# An antibody Fv against a WYL domain-containing protein

The target was a WYL domain-containing protein from Actinomycetes, possibly a single domain of it. Its site spanned glutamate-rich strands, a proline-rich turn and a charged helix.

Target sequence: MSCVEPTGDPVHRPEGFDLAESWREIADEVDRRRTPLEIQAICVPHGIGLLRMGLGDRLEVGGSTADGRIEVVIRGYNEHTLAGELAGLIEWLEVTGPPGVRDHLASIGNALVERYG

Starting Fv: VH: DVQLQESGPSLVKPSQTLSLTCSVTGDSIYSGRVSWIRKFPGNRLEYMGYVNSSGKANYNPSLKSRISITRDTSKNQYYLDLNSVTTEDTATYYCANFMMSYWGQGTLVTVSA VL: DIVLTQSPATLSVTPGNSVSLSCRASQSVRDYRHWYQQKSHESPRLLIKYESTRMSGIPSRFSGSGSGTDFTLSINSVETEDFGMYFCQQGRRSLTTFGGGTKLEIK

In silico complex, binder last:
């Protein structure tokens, strides 16, 4: 990721400027723009590491539910590609919304059964 | 389940900084983003911003010049600082969890001379 | 950004009757639309997330419907505990917004 290059001229640096923090802020904004789709899900605790490995910063971990599973938000580029990724995570993950994504997952499941069942 | 509770002063003078704390209990350190929302007299709700599980914040642009939302993971606490307040900042302030499914009880902050 | 306009501002109803509360968005929010209830002296409570998904513990008399620009919260056979404020919310854009609210009161 490449956003802004420092000038190297200290006279133009604002007081309190932190180059590393500025780059991180810019990178975060670009990432949010490129993955605008969010979905909510719940994940078994032992699946969090696997989700992080595959999803990286697109995964946001929340608190526990009453049954001990972990609330998560997952960002994606579009519904089609995200649904494919989520289908592969079915063993650890249950999508709780929005319904469009859940419907898409069901469609994938039906197609898989038809092709391979 | 997650429980949230706001604390801080109920009266703040104009031009001062309003500082509130959200304490999160009933859950592990897996708490995700915590949002701050305020309700003005007249029942209008305004989303103020959040800080997420990695400490990154995102703010309502109308407040960006004077708002700070931070966290202390060791205490499971989240902080709202609003600088340079005016009487128009009088509101009930709430914190809410990751999914906005649990809200704190709210704390009324009055900005008055 | 996205403006949510709720109507009516106040809705008077006799318990046992059914009502519908409307929310209009200035642009489509797809199924990223949520409903909250706030009773006197209480915090807001999430009733419906993502168009039509009832939260755990919310009675089946509450339902959400509509489109990404015109959506509705329906309460079938209003009960006395249902009176209070109702807010819609959009979560499609990074800055979430709320509607101005509808007060549900006894007729």
């Amino acid at each position: 990721m490449s956003c802004v290059e420092p000038t190297g001229d200290p006279v133009h640096r604002p007081e309190g400027f932190d180059l590393a923090e500025s780059w991180r802020e810019i990178a975060d904004e670009v990432d949010r723009r490129r993955t605008p789709l969010e979905i909510q899900a719940i994940c078994v605790p032992h699946g969090i590491g696997l989700l992080r490995m595959g999803l990286g910063d697109r995964l946001e971990v929340g608190g526990s539910t009453a049954d001990g599973r972990i609330e998560v938000v997952i960002r994606g580029y579009n519904e089609h590609t995200l649904a494919g990724e989520l289908a592969g995570l079915i063993e650890w993950l249950e999508v709780t919304g929005p319904p469009g994504v859940r419907d898409h997952l069901a469609s994938i499941g039906n197609a898989l059964v038809e092709r391979y069942g | 389940d997650v429980q949230l509770q706001e604390s801080g002063p109920s009266l703040v003078k104009p031009s001062q900084t309003l500082s509130l704390t959200c304490s999160v209990t009933g859950d592990s350190i897996y708490s995700g983003r915590v949002s701050w929302i305020r309700k003005f007299p007249g029942n209008r709700l305004e989303y103020m911003g959040y800080v997420n599980s990695s400490g990154k914040a995102n703010y309502n642009p109308s407040l960006k010049s004077r708002i700070s939302i931070t966290r202390d993971t060791s205490k499971n606490q989240y902080y709202l600082d609003l600088n340079s307040v005016t009487t128009e900042d009088t509101a009930t302030y709430y914190c809410a969890n990751f999914m906005m499914s649990y809200w704190g009880q709210g704390t009324l902050v009055t900005v008055s001379a | 950004d996205i403006v949510l306009t709720q109507s009516p501002a106040t809705l008077s109803v006799t318990p046992g009757n059914s009502v519908s509360l409307s929310c209009r968005a200035s642009q489509s929010v797809r199924d990223y639309r949520h409903w909250y209830q706030q009773k006197s002296h209480e915090s807001p409570r999430l009733l419906i997330k993502y168009e039509s998904t009832r939260m755990s513990g919310i009675p089946s008399r509450f339902s959400g419907s509509g489109s990404g620009t015109d959506f509705t919260l329906s309460i079938n056979s209003v009960e006395t505990e249902d009176f209070g404020m109702y807010f819609c919310q959009q979560g499609r854009r990074s800055l979430t917004t709320f509607g101005g609210g509808t007060k549900l009161e006894i007729k």

All structures and binding effects described here were computed, not measured. H: and L: mark the binder's heavy and light chains, each numbered sequentially, and unprefixed residues belong to the target. Each round was built on the best design so far and compared with it.

## The helix and the proline-rich turn

Round 1 introduced H:A57T, which was predicted to stabilize the complex and was kept. The alanine, in CDR-H2, had no lasting contact, whereas the threonine's backbone hydrogen-bonded to Arg32. Neighboring H:Lys56 gained a salt bridge with Asp31, so the loop may have settled better against the helix.

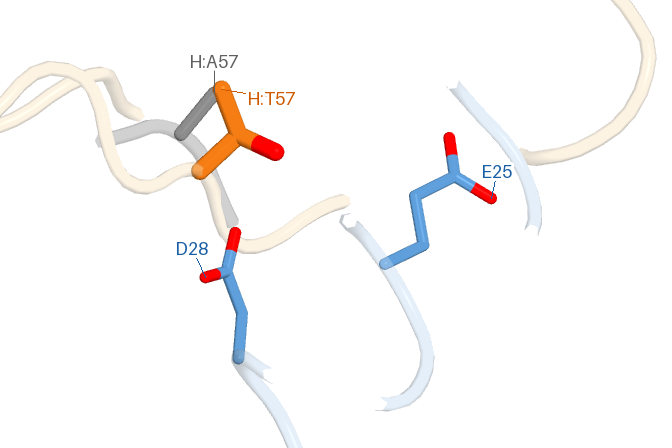
H:A57T near Glu25 and Asp28, with the old side chain gray, the new one orange and target residues blue. In every panel, a dashed line is a polar contact in that particular model; a bond that most other predictions lack is treated as absent in the text.

Round 2 combined H:G32Y, H:M100Y and L:D31T, and was predicted to destabilize the complex severely. H:Gly32 had shared a backbone hydrogen bond with Val61, while H:Met100 had no steady partner. L:Asp31, in CDR-L1, had rested against Pro98 and Pro99 and hydrogen-bonded to the Gly100 backbone. The variant could not be placed reliably, leaving its contacts unknown.

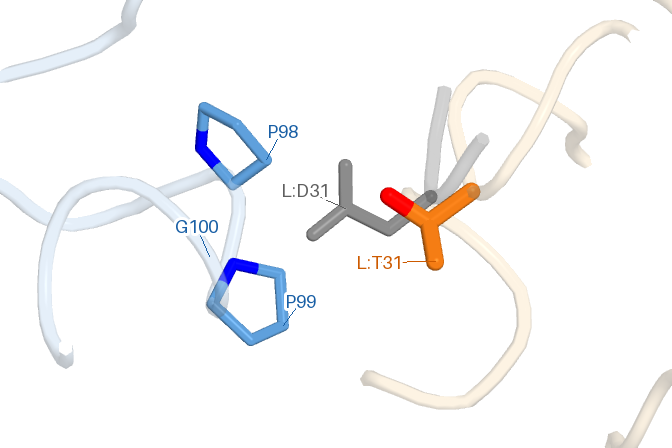
L:D31T laid onto the earlier pose, beside Pro98, Pro99 and Gly100.

In round 3, H:G32Y and L:D31T alone were also predicted to be strongly destabilizing. The binder shifted, with the tyrosine lying against Gly62 and Gly63 instead of bonding to Val61. The threonine only grazed the prolines and missed the Gly100 bond. Either loss could have been responsible.

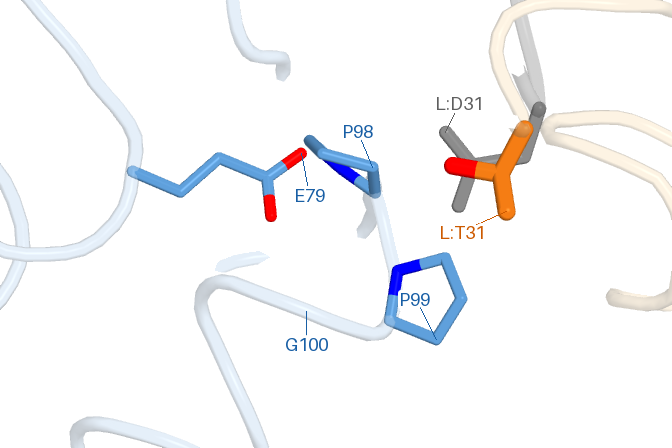
L:D31T with Glu79, Pro98, Pro99 and Gly100.

Round 4 tested L:D31F by itself, and a large destabilization was predicted. No reliable pose emerged. Phenylalanine is bulky and its side chain cannot hydrogen-bond, suggesting that the turn suited aspartate's particular size and polarity.

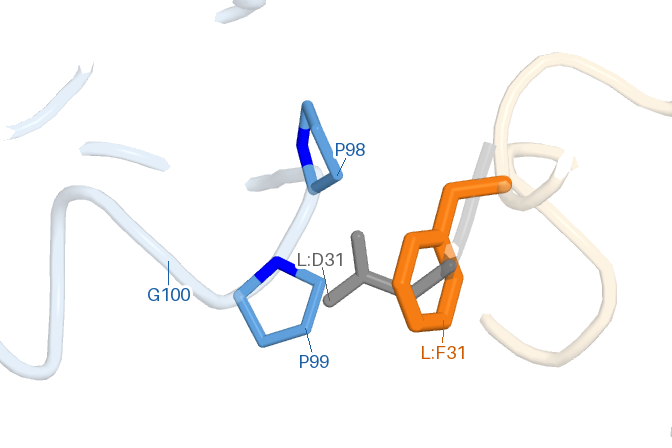
L:D31F beside Pro98, Pro99 and Gly100.

## Around Glu38 and Glu60

H:N52Y and H:Y59F, paired in round 5, were predicted to destabilize the complex. The new tyrosine lay against Glu60, which the asparagine had only brushed, and H:59 remained free of steady contacts. The pose shifted, costing H:Lys56 a salt bridge with Asp57 and bringing L:Asp31 near the like-charged Glu79, which may have outweighed the extra packing.

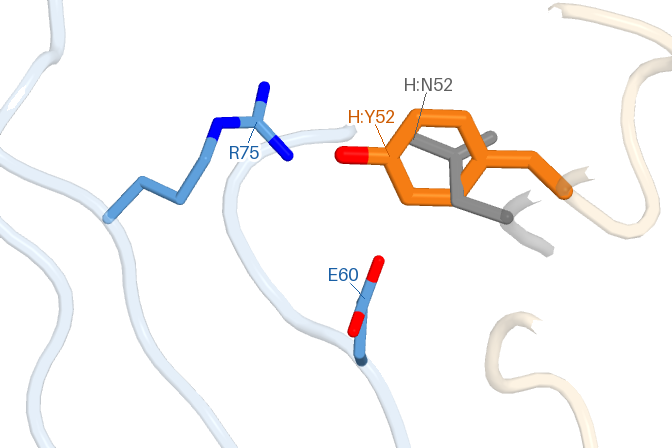
H:N52Y with Glu60 and Arg75.

For round 6, H:R33P with L:Y32Q, the prediction was severe destabilization. H:Arg33 had formed salt bridges with Glu38 and Glu60, and its backbone had bonded to Glu60. L:Tyr32 had covered Leu37, Glu38 and Pro98 and bonded to the Glu38 backbone. The variant had no dependable pose. Proline lacks both the charge and a backbone NH, though glutamine's smaller surface may also have mattered.

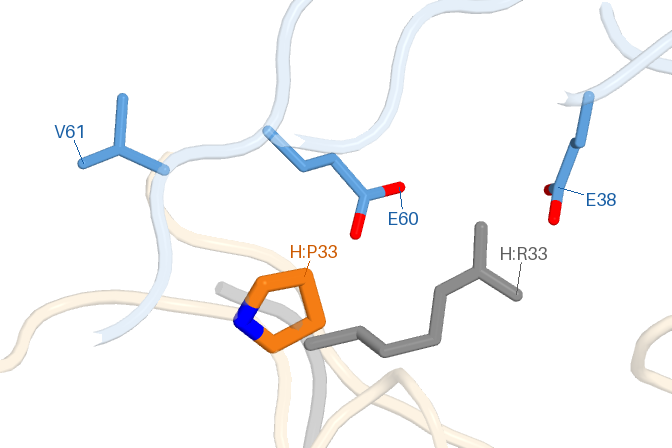
H:R33P laid onto the earlier pose, beside Glu38, Glu60 and Val61.

Round 7 brought H:I29E, H:S31W and L:Y32H, together predicted to destabilize the complex. The glutamate lost isoleucine's contact with Ile70, the tryptophan lost serine's hydrogen bonds to Val61, and the histidine retained only Pro98. Both chains thus gave up contacts, and no single mutation could be blamed.

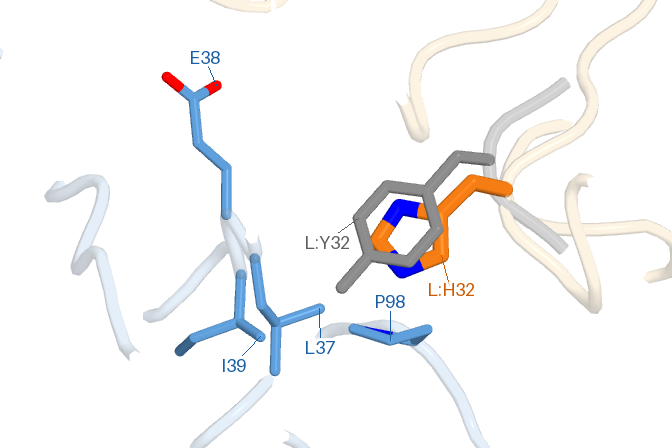
L:Y32H with Leu37, Glu38, Ile39 and Pro98.

The round 8 set, H:R33N, H:Y50G and H:Y59V, was predicted to be destabilizing. Asparagine hydrogen-bonded to Glu60 and Val61 but could not replace arginine's salt bridges, a plausible cost on this acidic surface. Glycine lost a faint contact with Arg32, and H:59 still had no steady partner. The pose also moved, breaking CDR-H1's backbone pairing with Val61.

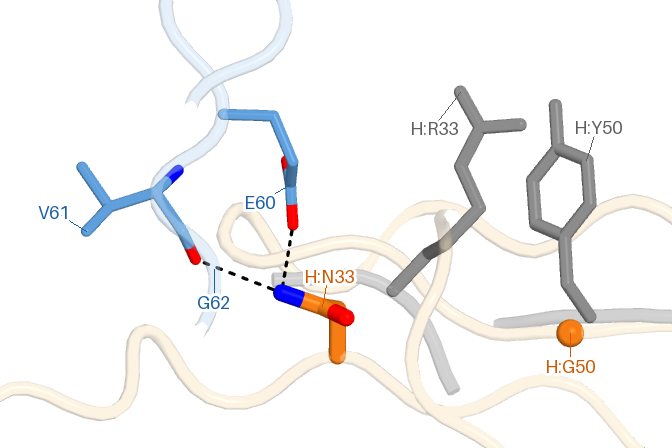
H:R33N and H:Y50G, with the old binder laid onto the new pose, near Glu60, Val61 and Gly62.

In round 9, H:Y50R was predicted to destabilize the complex greatly. The tyrosine had skimmed Arg32, and the arginine merely skimmed Glu38, forming no salt bridge. Elsewhere, H:Ser31 lost its backbone pairing with Val61 and L:Asp31 lost Pro98. The local contacts did little to explain so large an effect.

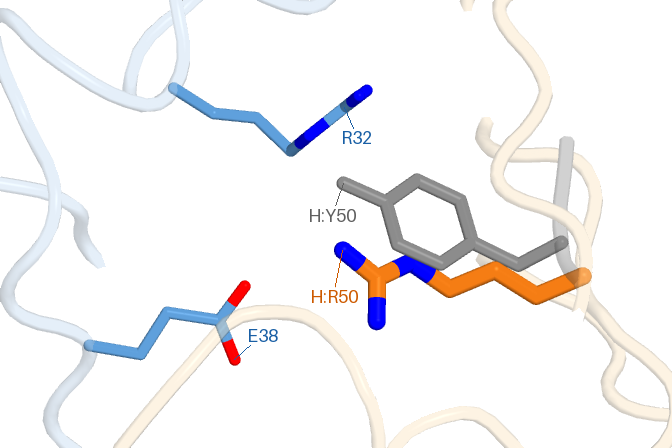
H:Y50R with Arg32 and Glu38.

## The CDR3 loops and their neighbors

Round 10 joined H:M100Y with L:R92Y, a pair predicted to stabilize the complex, and both were carried forward. Neither residue at H:100 held a steady contact. In CDR-L3, an arginine that had brushed Pro36 gave way to a ring resting on Leu37. That hydrophobic contact may have helped offset CDR-H1's lost bonds to Val61 and Ser64, but neither mutation was tested alone.

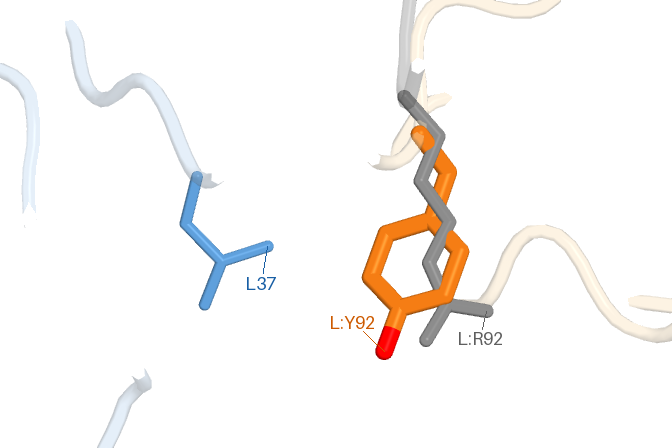
L:R92Y beside Leu37.

H:F98Y, L:D31S and L:Y32S made up round 11 and were predicted to be heavily destabilizing. H:Phe98 had lain across Gly62, Glu71, Val72 and Val73. In a shifted pose, the tyrosine bonded to Glu71 but lost Gly62 and Val72. L:Ser31 left the turn for a bond to Glu79, and L:Ser32 scarcely reached Leu37. The new hydrogen bonds apparently could not repay the lost packing.

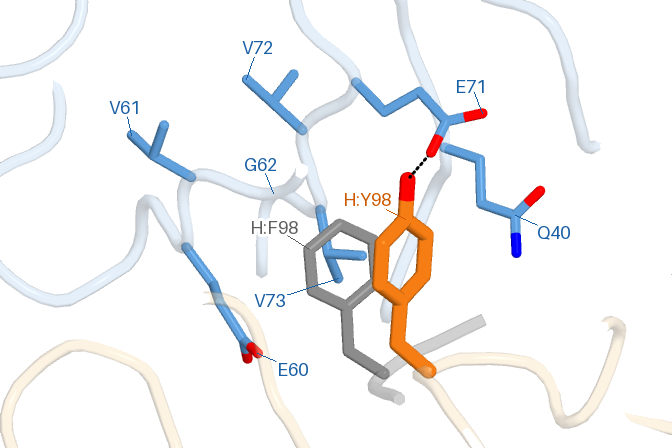
H:F98Y among Gln40, Gly62, Glu71, Val72 and Val73.

Round 12 rewrote CDR-L3 with L:S94M, L:L95E and L:T96Y, which were predicted to stabilize the complex and were all retained. None of the old residues had steadily touched the target. Now the flexible methionine fitted against Arg32, Pro36, Glu38 and Arg75, and the tyrosine hydrogen-bonded to Glu38, while the glutamate found no partner. As the pose adjusted, H:Ser53 bonded to the Val61 backbone and H:Lys64 paired with Glu29. The longer reach probably helped, though the credit belonged to the group.

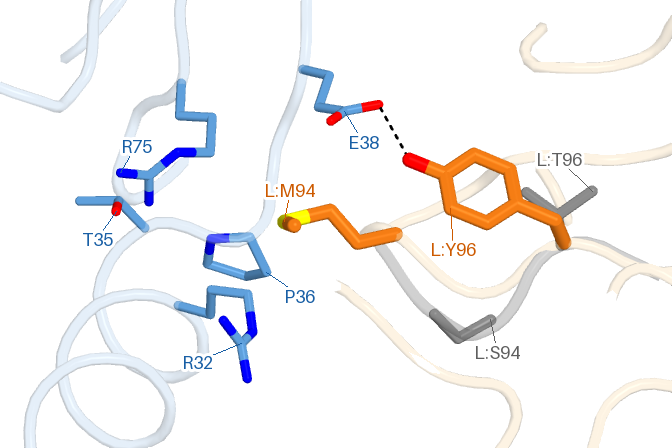
L:S94M and L:T96Y, with the old binder laid onto the new pose, among Arg32, Pro36, Glu38 and Arg75.

## CDR-L1, CDR-L3 and CDR-H2 along the strands

L:Y32L, in round 13, was predicted to leave stability about unchanged and was not adopted. Leucine kept the contacts with Leu37 and Pro98 but lost Glu38, and the pose shifted. Tyrosine's hydrogen bond therefore seemed dispensable in this design.

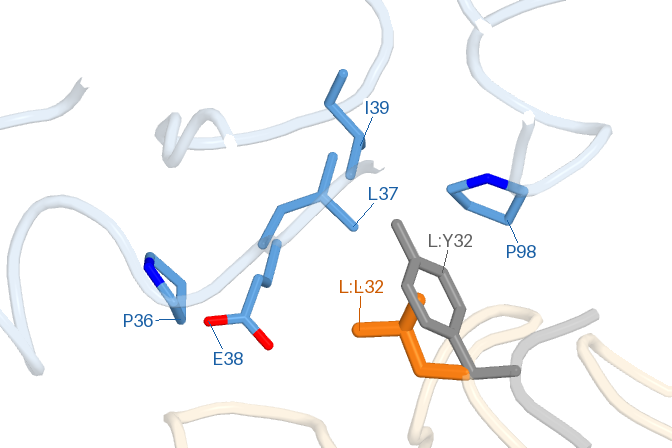
L:Y32L with Leu37, Glu38 and Pro98.

Round 14 combined H:Y50I, H:N52T and L:Y96F, and was predicted to destabilize the complex. Isoleucine lost a marginal contact with Glu38, while threonine met Glu60 as asparagine had. Phenylalanine, lacking a hydroxyl, could not bond to Glu38, and H:Ser53 lost Val61 as the pose moved. These missing hydrogen bonds offered a likely but unisolated cause.

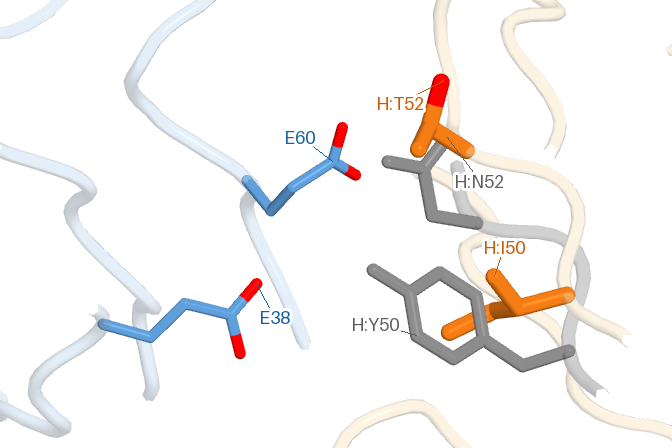
H:N52T and H:Y50I with Glu38 and Glu60.

With L:Y32W in round 15, predicted stability hardly changed, and the tyrosine stayed. Tryptophan preserved its contacts and also reached Glu79, but the heavy chain lost contacts with Asp28, Glu29 and Arg32. Gains and losses may have canceled.

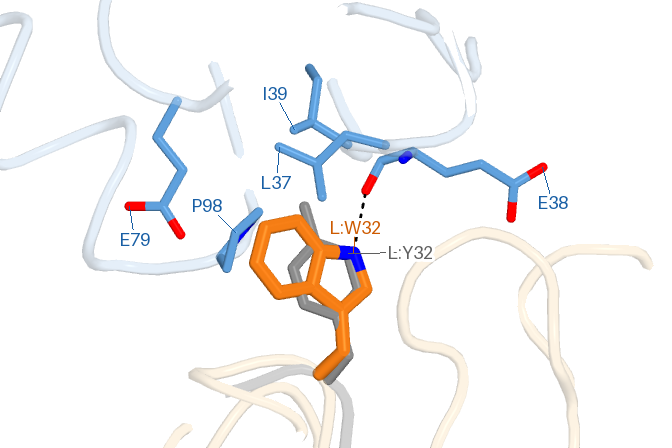
L:Y32W with Leu37, Glu38, Glu79 and Pro98.

In round 16, L:D31S, L:Y32F and L:Y92W were predicted to destabilize the complex sharply. The serine had no steady contact, and both aromatic residues left Leu37 for a different patch around Asn110. Since leucine and tryptophan were tolerated at L:32, losing L:Asp31 was a stronger suspect than the phenylalanine, though L:Y92W could have contributed.

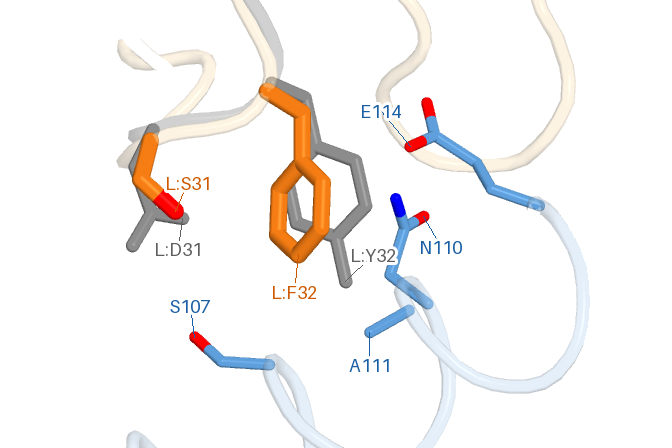
L:Y32F and L:D31S, with the old binder laid onto the new pose, near Ser107, Asn110 and Ala111.

Round 17 paired H:S53R with L:R93T and was predicted to be destabilizing. The new arginine gave up serine's bond to Val61 and sat against the target's Arg52, probably meeting repulsion. The threonine lost the old contact with Pro36, and the shifted pose broke the salt bridge between H:Lys56 and Asp28.

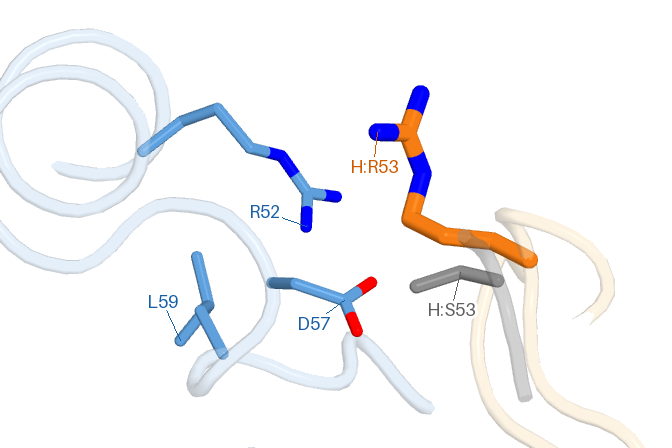
H:S53R, with the old binder laid onto the new pose, near the target's Arg52, Asp57 and Leu59.

## The interface as a whole

The best design came from round 12 and carried H:A57T, H:M100Y, L:R92Y, L:S94M, L:L95E and L:T96Y. It had a confidently modeled interface and was predicted to form a far more stable complex than the starting Fv.

Final Fv: VH: DVQLQESGPSLVKPSQTLSLTCSVTGDSIYSGRVSWIRKFPGNRLEYMGYVNSSGKTNYNPSLKSRISITRDTSKNQYYLDLNSVTTEDTATYYCANFMYSYWGQGTLVTVSA VL: DIVLTQSPATLSVTPGNSVSLSCRASQSVRDYRHWYQQKSHESPRLLIKYESTRMSGIPSRFSGSGSGTDFTLSINSVETEDFGMYFCQQGYRMEYTFGGGTKLEIK

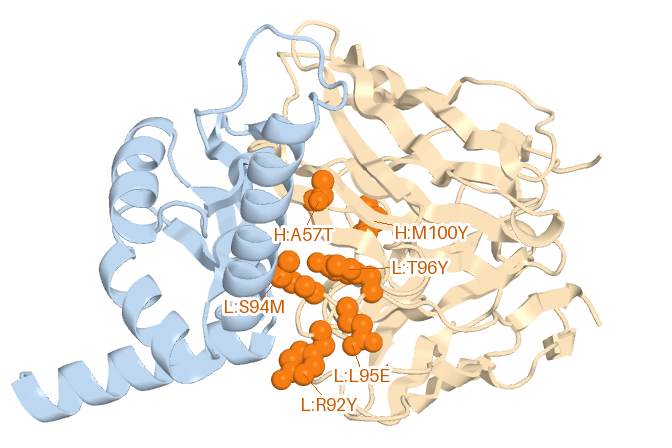
The final complex, with the target pale blue, the binder pale orange and the changed side chains as orange spheres.

The predictions favored positive side chains that paired directly with the target's acids: H:Arg33 with Glu38 and Glu60, H:Lys56 with Asp28, H:Lys64 with Glu29, and L:Arg30 with Glu79. H:Phe98 and H:Met99 supplied hydrophobic cover for the strands, and L:Tyr50 bridged Gln40 and the prolines. At the turn, aspartate was preferred at L:31, while L:32 accepted tyrosine, leucine or tryptophan against Leu37 and Pro98. The favored combinations also had threonine at H:57, a ring at L:92, a long nonpolar side chain at L:94 and a hydroxyl-bearing ring at L:96.

The predictions argued against replacing L:Asp31 and against arginine at H:50. Less certainly, because these changes came in groups, they disfavored removing the charge at H:33, adding bulk at H:31, H:32 or H:53, and placing smaller polar residues at L:32.